How does an antibody hold a helical surface where acidic side chains sit among arginines and a few aromatic and aliphatic groups? It has to supply partners for the charges it takes out of water while fitting closely against the nonpolar parts. That is the problem posed by this site on a bacterial CsbD family protein.

The target sequence is: MNWDQIKGSWKQMQGEAKKRWGKLTDDEVTQLEGNRDKLVGSVQEKYGIAREQAEREVDEWAADRG

The starting antibody Fv is: VH: QVQLVQSGAEVKKPGASVKVSCKASGYIFDLYIMNWMRQAPGQGLEWMGWIVIKEDTAKYADKFQGRVTFTLDTSISTAYMELSRLRSDDTAVYYCARIVSPGRQPNYWGQGTLVTVSS VL: DVVMTQSPLSLPVTLGQPASISCRSSQSLLDSNGKTLLHWYLQKPGQSPQLLIYKVSNRFSGVPDRFSGSGSGTDFTLKISRVEAEDVGVYYCMQTLQVPYTFGQGTKLEIK

Predicted complex (target, then binder):
Amino acid sequence: MNWDQIKGSWKQMQGEAKKRWGKLTDDEVTQLEGNRDKLVGSVQEKYGIAREQAEREVDEWAADRG
Amino acid sequence: QVQLVQSGAEVKKPGASVKVSCKASGYIFDLYIMNWMRQAPGQGLEWMGWIVIKEDTAKYADKFQGRVTFTLDTSISTAYMELSRLRSDDTAVYYCARIVSPGRQPNYWGQGTLVTVSS
Amino acid sequence: DVVMTQSPLSLPVTLGQPASISCRSSQSLLDSNGKTLLHWYLQKPGQSPQLLIYKVSNRFSGVPDRFSGSGSGTDFTLKISRVEAEDVGVYYCMQTLQVPYTFGQGTKLEIK
């Protein structure tokens, strides 16, 4: 899926995001509202990785949706 | 950069075992699935199975069931494939390759490990 | 097991000319989400396989747009619009619909 599609279906995507990134809390995932840059920042922070790596992880997950 | 680096070439006698390592870098190792393939000299590619890293749960192709074991050392982001009771038709290049989830394409491959089985 | 059959098995091509490789599966590769789980790889001489096309028609990152994939159900095609010297190697189709994952026999592309 592209990010417009993910943002538009975030309620349906939240469960998949929580499963993928178990270090994020339910509230943190809900507050992202399907925003790519917020998800990248949260993954970067919680997994202690460089932003470039977090972008690859998030974008690969997004491409794998649908 | 995603990288999979495999252990070096091995020469084995029939009846022995071999253990090939695959060290991952550039991604969150535990979130992915590691596949193992092999390719006999001059032949096509053959899927041996996978290991779901987060669950430490392997699936083996029926042909290899009972002879192959996939293991992990997550502290060093490394997957292992051990093939036992080797015979000459096990001579092949062995590859690890990463997939995002079940049913997805292997998108990054290791460089391959030649295992030669000869008497 | 899903059997993957490629043709031709040997493909000599003149530089700058188009090339086409066929792959046929013994059953539909359509999954329950409406995605067709057919992929293409190139194995250059002395190298490991590299992903070219996934899910029929999606180019992997860094793959030139002269590569395209098409097909549905059981019949699939990889096309190279203008063959370059770096395209030499063995092309494999692969299915990931069901285990064991299976590959075609390979198509060896050579410059004549």

Every structure here is computed rather than measured, as is every verdict on whether binding rises, falls or holds. Binder residues carry H: for the heavy chain or L: for the light chain, and target residues have no prefix. Numbering runs sequentially along each chain and follows no antibody scheme. Each mutant is made from, and compared with, the running best, which at first is the starting design.

In CDR-H3, H:V100 rests against E60 and D64. Should we expect H:V100P to leave binding intact, or change it? Change it, for the worse, the prediction says. Proline gives up that packing and makes a backbone hydrogen bond to R20, while H:R104 loses its hydrogen bond to the D64 backbone. The rigid ring may reshape the loop.

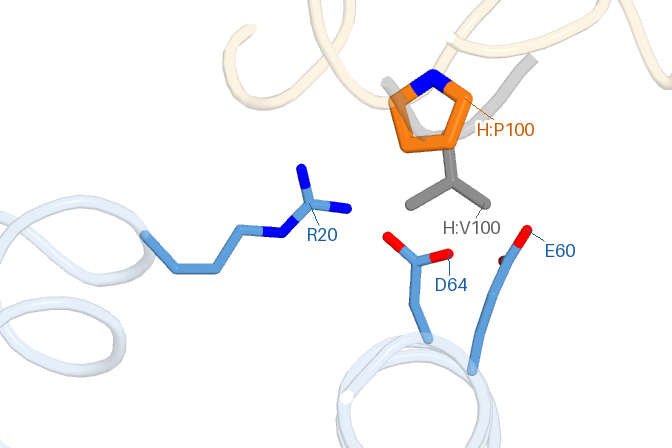
H:V100P is shown with R20, E60 and D64, with the old side chain gray, the new one orange and target residues blue. The close-ups each come from a single predicted structure, whose polar contacts are dashed; the text follows the consensus of the predictions, so the two can differ.

In CDR-H1, H:L31 lies against W21 and hydrogen-bonds through its backbone to R20. Is the H:L31W mutant a weaker or stronger partner for the target? Much weaker, it appears from the modelling. The complex has no dependable predicted arrangement, so contacts cannot explain the loss. The indole may be too bulky for the space.

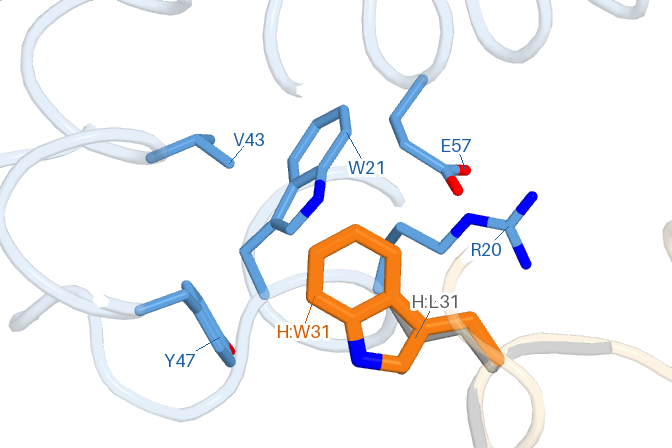
H:L31W is shown with R20, W21, V43, Y47 and E57.

Gain, loss or no change from H:V100L, which replaces the valine lying against E60 and D64? A predicted gain, and this mutant becomes the running best. Leucine keeps both contacts and also reaches R20. The added packing probably outweighs two changes at H:R104, which loses its hydrogen bond to the D64 backbone and comes near the like charge of R65.

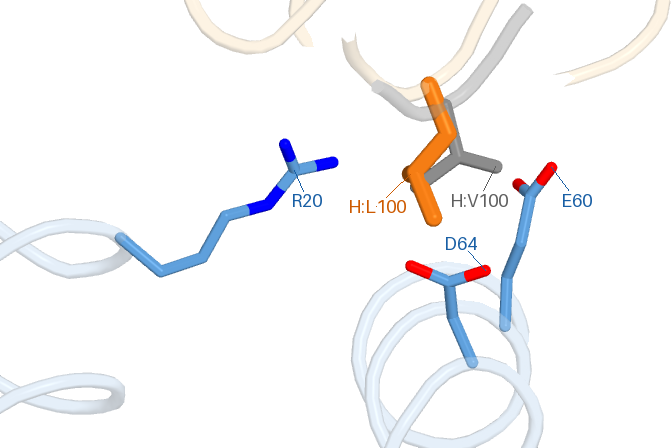
H:V100L is shown with R20, E60 and D64.

H:L31 still makes its backbone hydrogen bond to R20. Does H:L31K reduce how well the binder holds onto the target? Yes, the predicted hold is greatly reduced. No reliable binding geometry emerges. One possibility is that a positive charge is unwelcome so near R20.

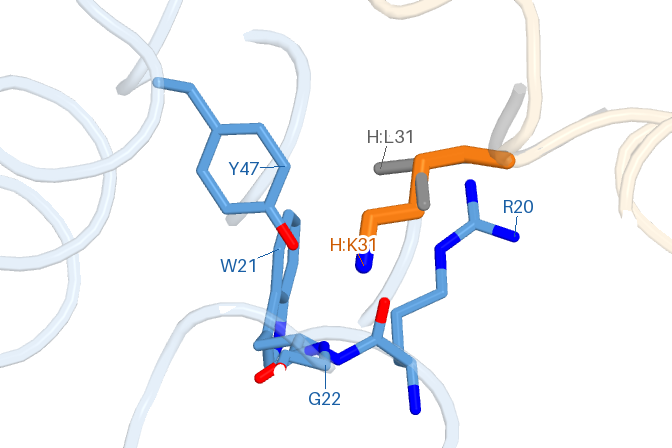
H:L31K is laid onto the earlier design's pose, beside R20, W21, G22 and Y47.

Two CDR-H3 arginines form salt bridges: H:R98 with E60, and H:R104 with D64, against which it also packs. If H:R98Y + H:R104K were the only difference from the running best, would binding remain the same? No, it is predicted to fall sharply. The binder cannot be placed with confidence. Tyrosine removes a charge and lysine offers fewer hydrogen bond donors than arginine, but this mutant cannot separate their effects.

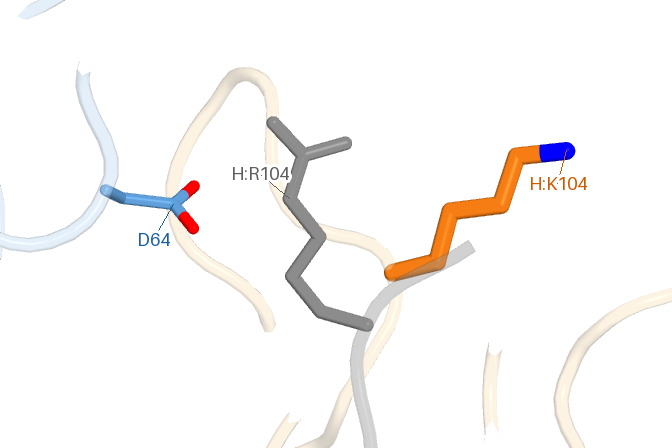
H:R104K, one substitution of the pair, is shown with D64.

H:Y32 in CDR-H1 hydrogen-bonds to E57 and E60 and leans on E57. Would the H:Y32T mutant be expected to bind less well than the running best? Yes, far weaker binding is predicted. The modelled complex is too uncertain to read. Threonine keeps a hydroxyl, but it is probably too short to reach both glutamates, and it has no ring for packing.

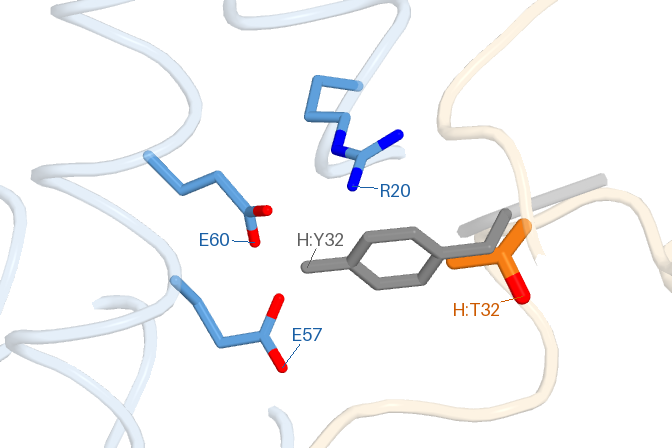
H:Y32T is shown with R20, E57 and E60.

H:L100 sits against R20, E60 and D64. Should we expect H:L100K to leave binding intact, or change it? Change it, much for the worse, by the computation, which finds no trustworthy placement. Two nearby acids might seem to invite lysine, but R20 is close too, and the position may need uncharged bulk more than another charge.

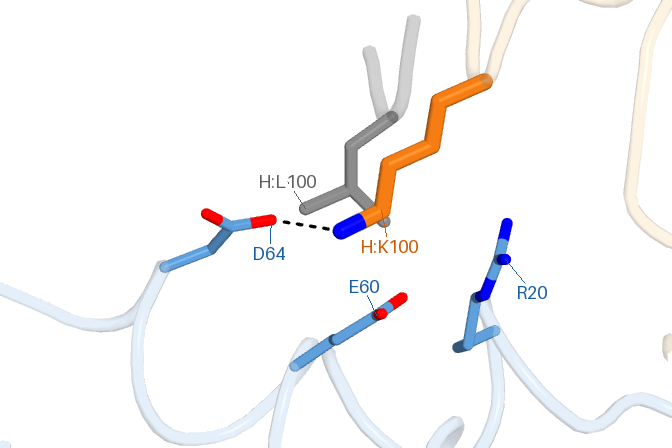
H:L100K is shown with R20, E60 and D64.

H:R98 pairs its charge with E60. Is the H:R98Q mutant a weaker or stronger partner? Far weaker, according to the prediction. Glutamine makes no consistent contact with the target, and H:N107 also loses its hydrogen bond to E60. This single substitution suggests that the salt bridge matters in itself and helps position a neighboring contact.

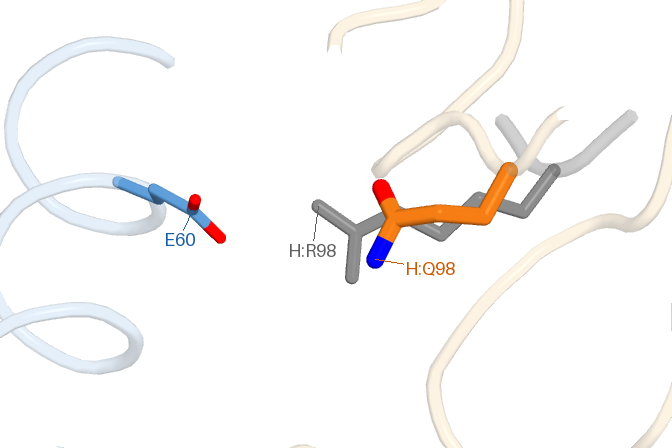
H:R98Q is shown with E60.

H:N107 in CDR-H3 hydrogen-bonds to E60. Gain, loss or no change from H:N107H? A computed loss. Histidine only grazes E60, and a new hydrogen bond from H:S101 to D64 does not make up the difference. The ring probably cannot put a donor where the small amide does.

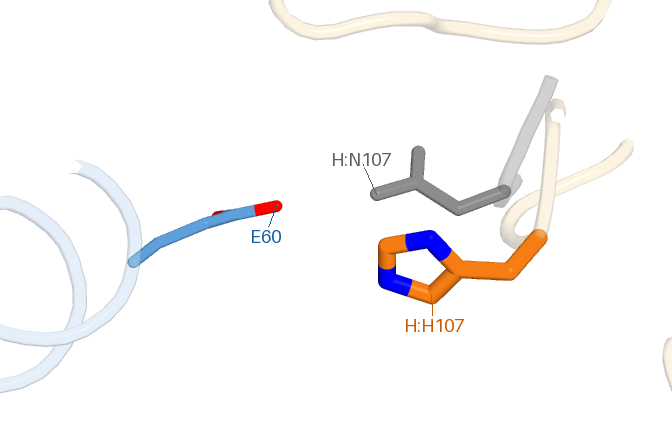
H:N107H is shown with E60.

In CDR-H1, H:I28 nestles against Y47, I49 and E57, with a backbone hydrogen bond to E57. Does H:I28L reduce the binder's hold on the target? No, the predicted hold becomes firmer, and the substitution joins H:V100L in the running best. Leucine makes the same contacts, so they do not explain the gain. Moving the branch away from the backbone may allow an easier fit.

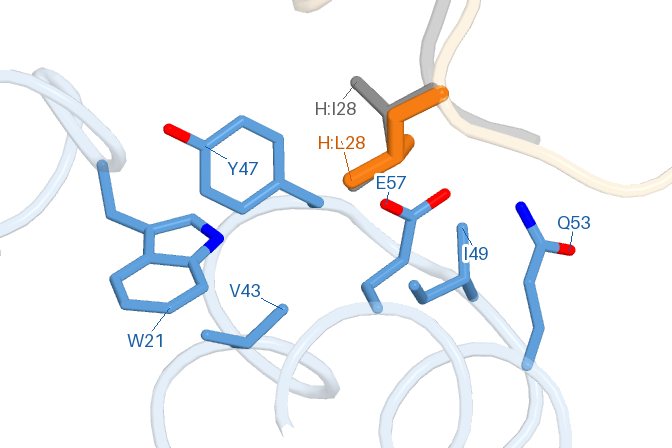
H:I28L is shown with W21, V43, Y47, I49, Q53 and E57.

H:L28 now occupies that patch of Y47, I49 and E57. If H:L28K were the only difference from the running best, would binding remain the same? No, it is expected to drop steeply. The model settles on no credible complex. Burying a charge against Y47 and I49 plausibly costs more than any attraction to E57 repays.

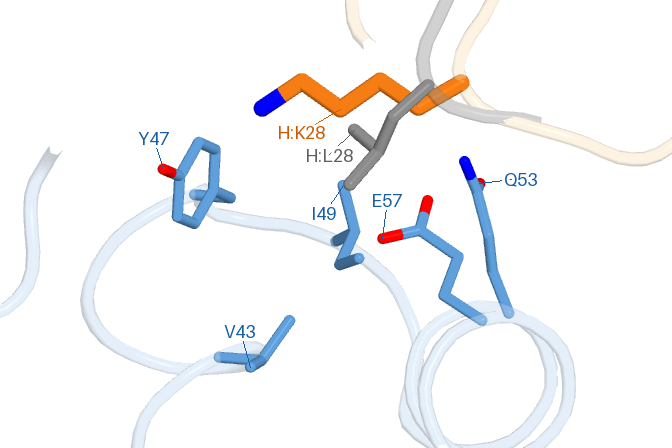
H:L28K is shown with V43, Y47, I49, Q53 and E57.

H:N107D replaces the amide that hydrogen-bonds to E60. Would this mutant be expected to bind less well than the running best? Yes, much weaker binding is predicted. Aspartate sets a negative charge beside E60, and hydrogen bonds from H:Y32 to R20 and from L:K35 to the G66 backbone disappear. Since the shape hardly changes, repulsion and the missing donor are the likely causes.

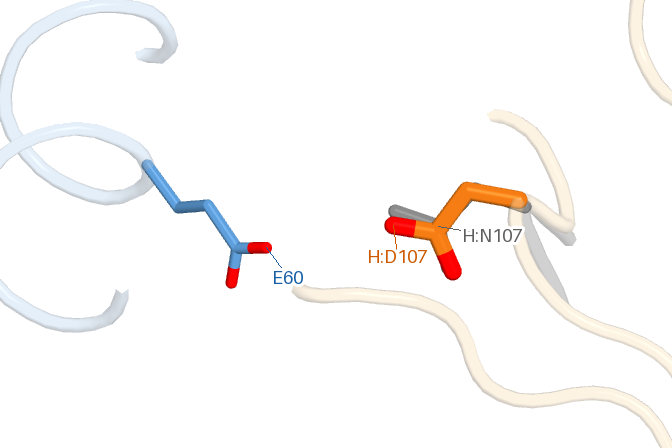
H:N107D is shown with E60.

H:L100 packs against R20, E60 and D64 and now has a backbone hydrogen bond to R20, while H:S101 only brushes D64. Should we expect H:L100Y + H:S101K to leave binding intact, or change it? Change it, for the better, in the prediction, and both substitutions enter the running best. Tyrosine hydrogen-bonds to R20 and extends the packing to W61. Lysine forms a salt bridge with D64, though it lies near R65. Elsewhere, H:Y32 gains packing against E60, and H:R104 is no longer close to R65. Broader packing and the new charge pair may both help, but neither substitution is tested alone.

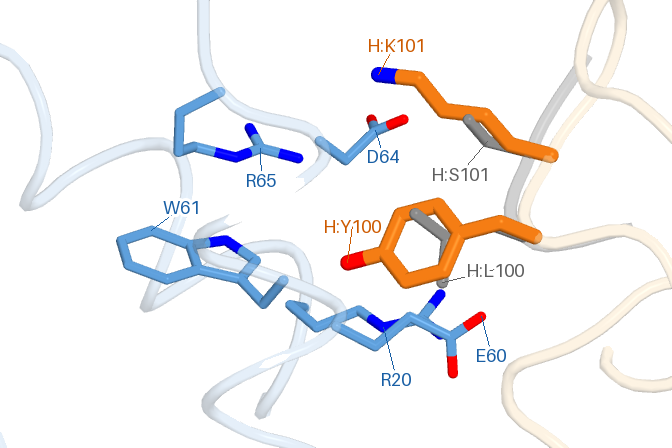
H:L100Y + H:S101K is shown with R20, E60, W61, D64 and R65.

H:Y27 in CDR-H1 makes only glancing contact with Q53 and E57. Is the H:Y27N mutant a weaker or stronger partner? Much weaker, the calculation suggests, and its position on the target is unresolved. Such slight contacts do not explain so large a loss. The ring may instead support the loop that presents H:L28, H:L31 and H:Y32.

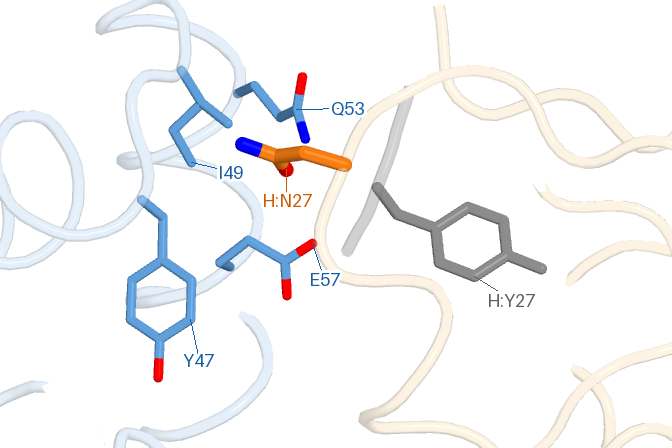
H:Y27N is laid onto the earlier design's pose, beside Y47, I49, Q53 and E57.

In CDR-L1, L:K35 hydrogen-bonds to the backbone of G66, the target's last residue. Gain, loss or no change from L:K35S? Essentially no change is predicted, and the running best keeps its lysine. Serine has no lasting contact with the target, which suggests that this bond to a probably mobile chain end contributes little.

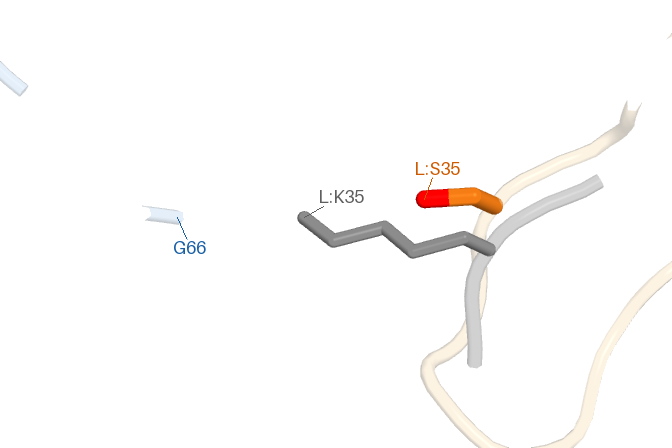
L:K35S is shown with G66.

The best design overall carries H:I28L + H:V100Y + H:S101K. It ranks far above the start in predicted binding, and its interface is modelled with confidence.

Its sequence is: VH: QVQLVQSGAEVKKPGASVKVSCKASGYLFDLYIMNWMRQAPGQGLEWMGWIVIKEDTAKYADKFQGRVTFTLDTSISTAYMELSRLRSDDTAVYYCARIYKPGRQPNYWGQGTLVTVSS VL: DVVMTQSPLSLPVTLGQPASISCRSSQSLLDSNGKTLLHWYLQKPGQSPQLLIYKVSNRFSGVPDRFSGSGSGTDFTLKISRVEAEDVGVYYCMQTLQVPYTFGQGTKLEIK

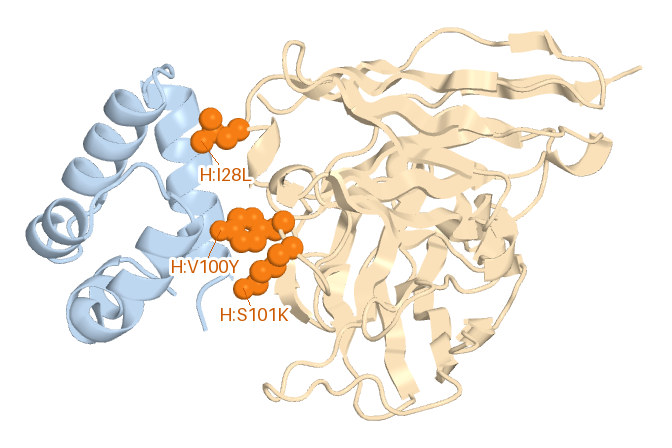
The whole final complex is shown with the target pale blue, the binder pale orange and the side chains that differ from the start as orange spheres.

The predictions favor a binder whose CDR-H1 and CDR-H3 meet the target's helical stripe of E57, E60 and D64 with hydrogen bond donors and well-placed positive charges. Around E57 and E60, that means tyrosine at H:32, arginine at H:98 and asparagine at H:107. D64 pairs with lysine at H:101 and arginine at H:104, although neither position is varied alone.

For packing, they favor leucine at H:28 against Y47 and I49, and leucine at H:31 beside R20. H:100 does best with a large uncharged side chain, either leucine or, together with H:K101, tyrosine. Tyrosine at H:27 is worth keeping despite its scant contact, whereas L:35 tolerates serine.

They disfavor lysine at H:28, H:31 or H:100, tryptophan at H:31, proline at H:100, histidine or an acid at H:107, a short side chain at H:32, and loss of the charge at H:98. Acidic as this site is, positive charge is favored where it can pair with a carboxylate without displacing a packing side chain.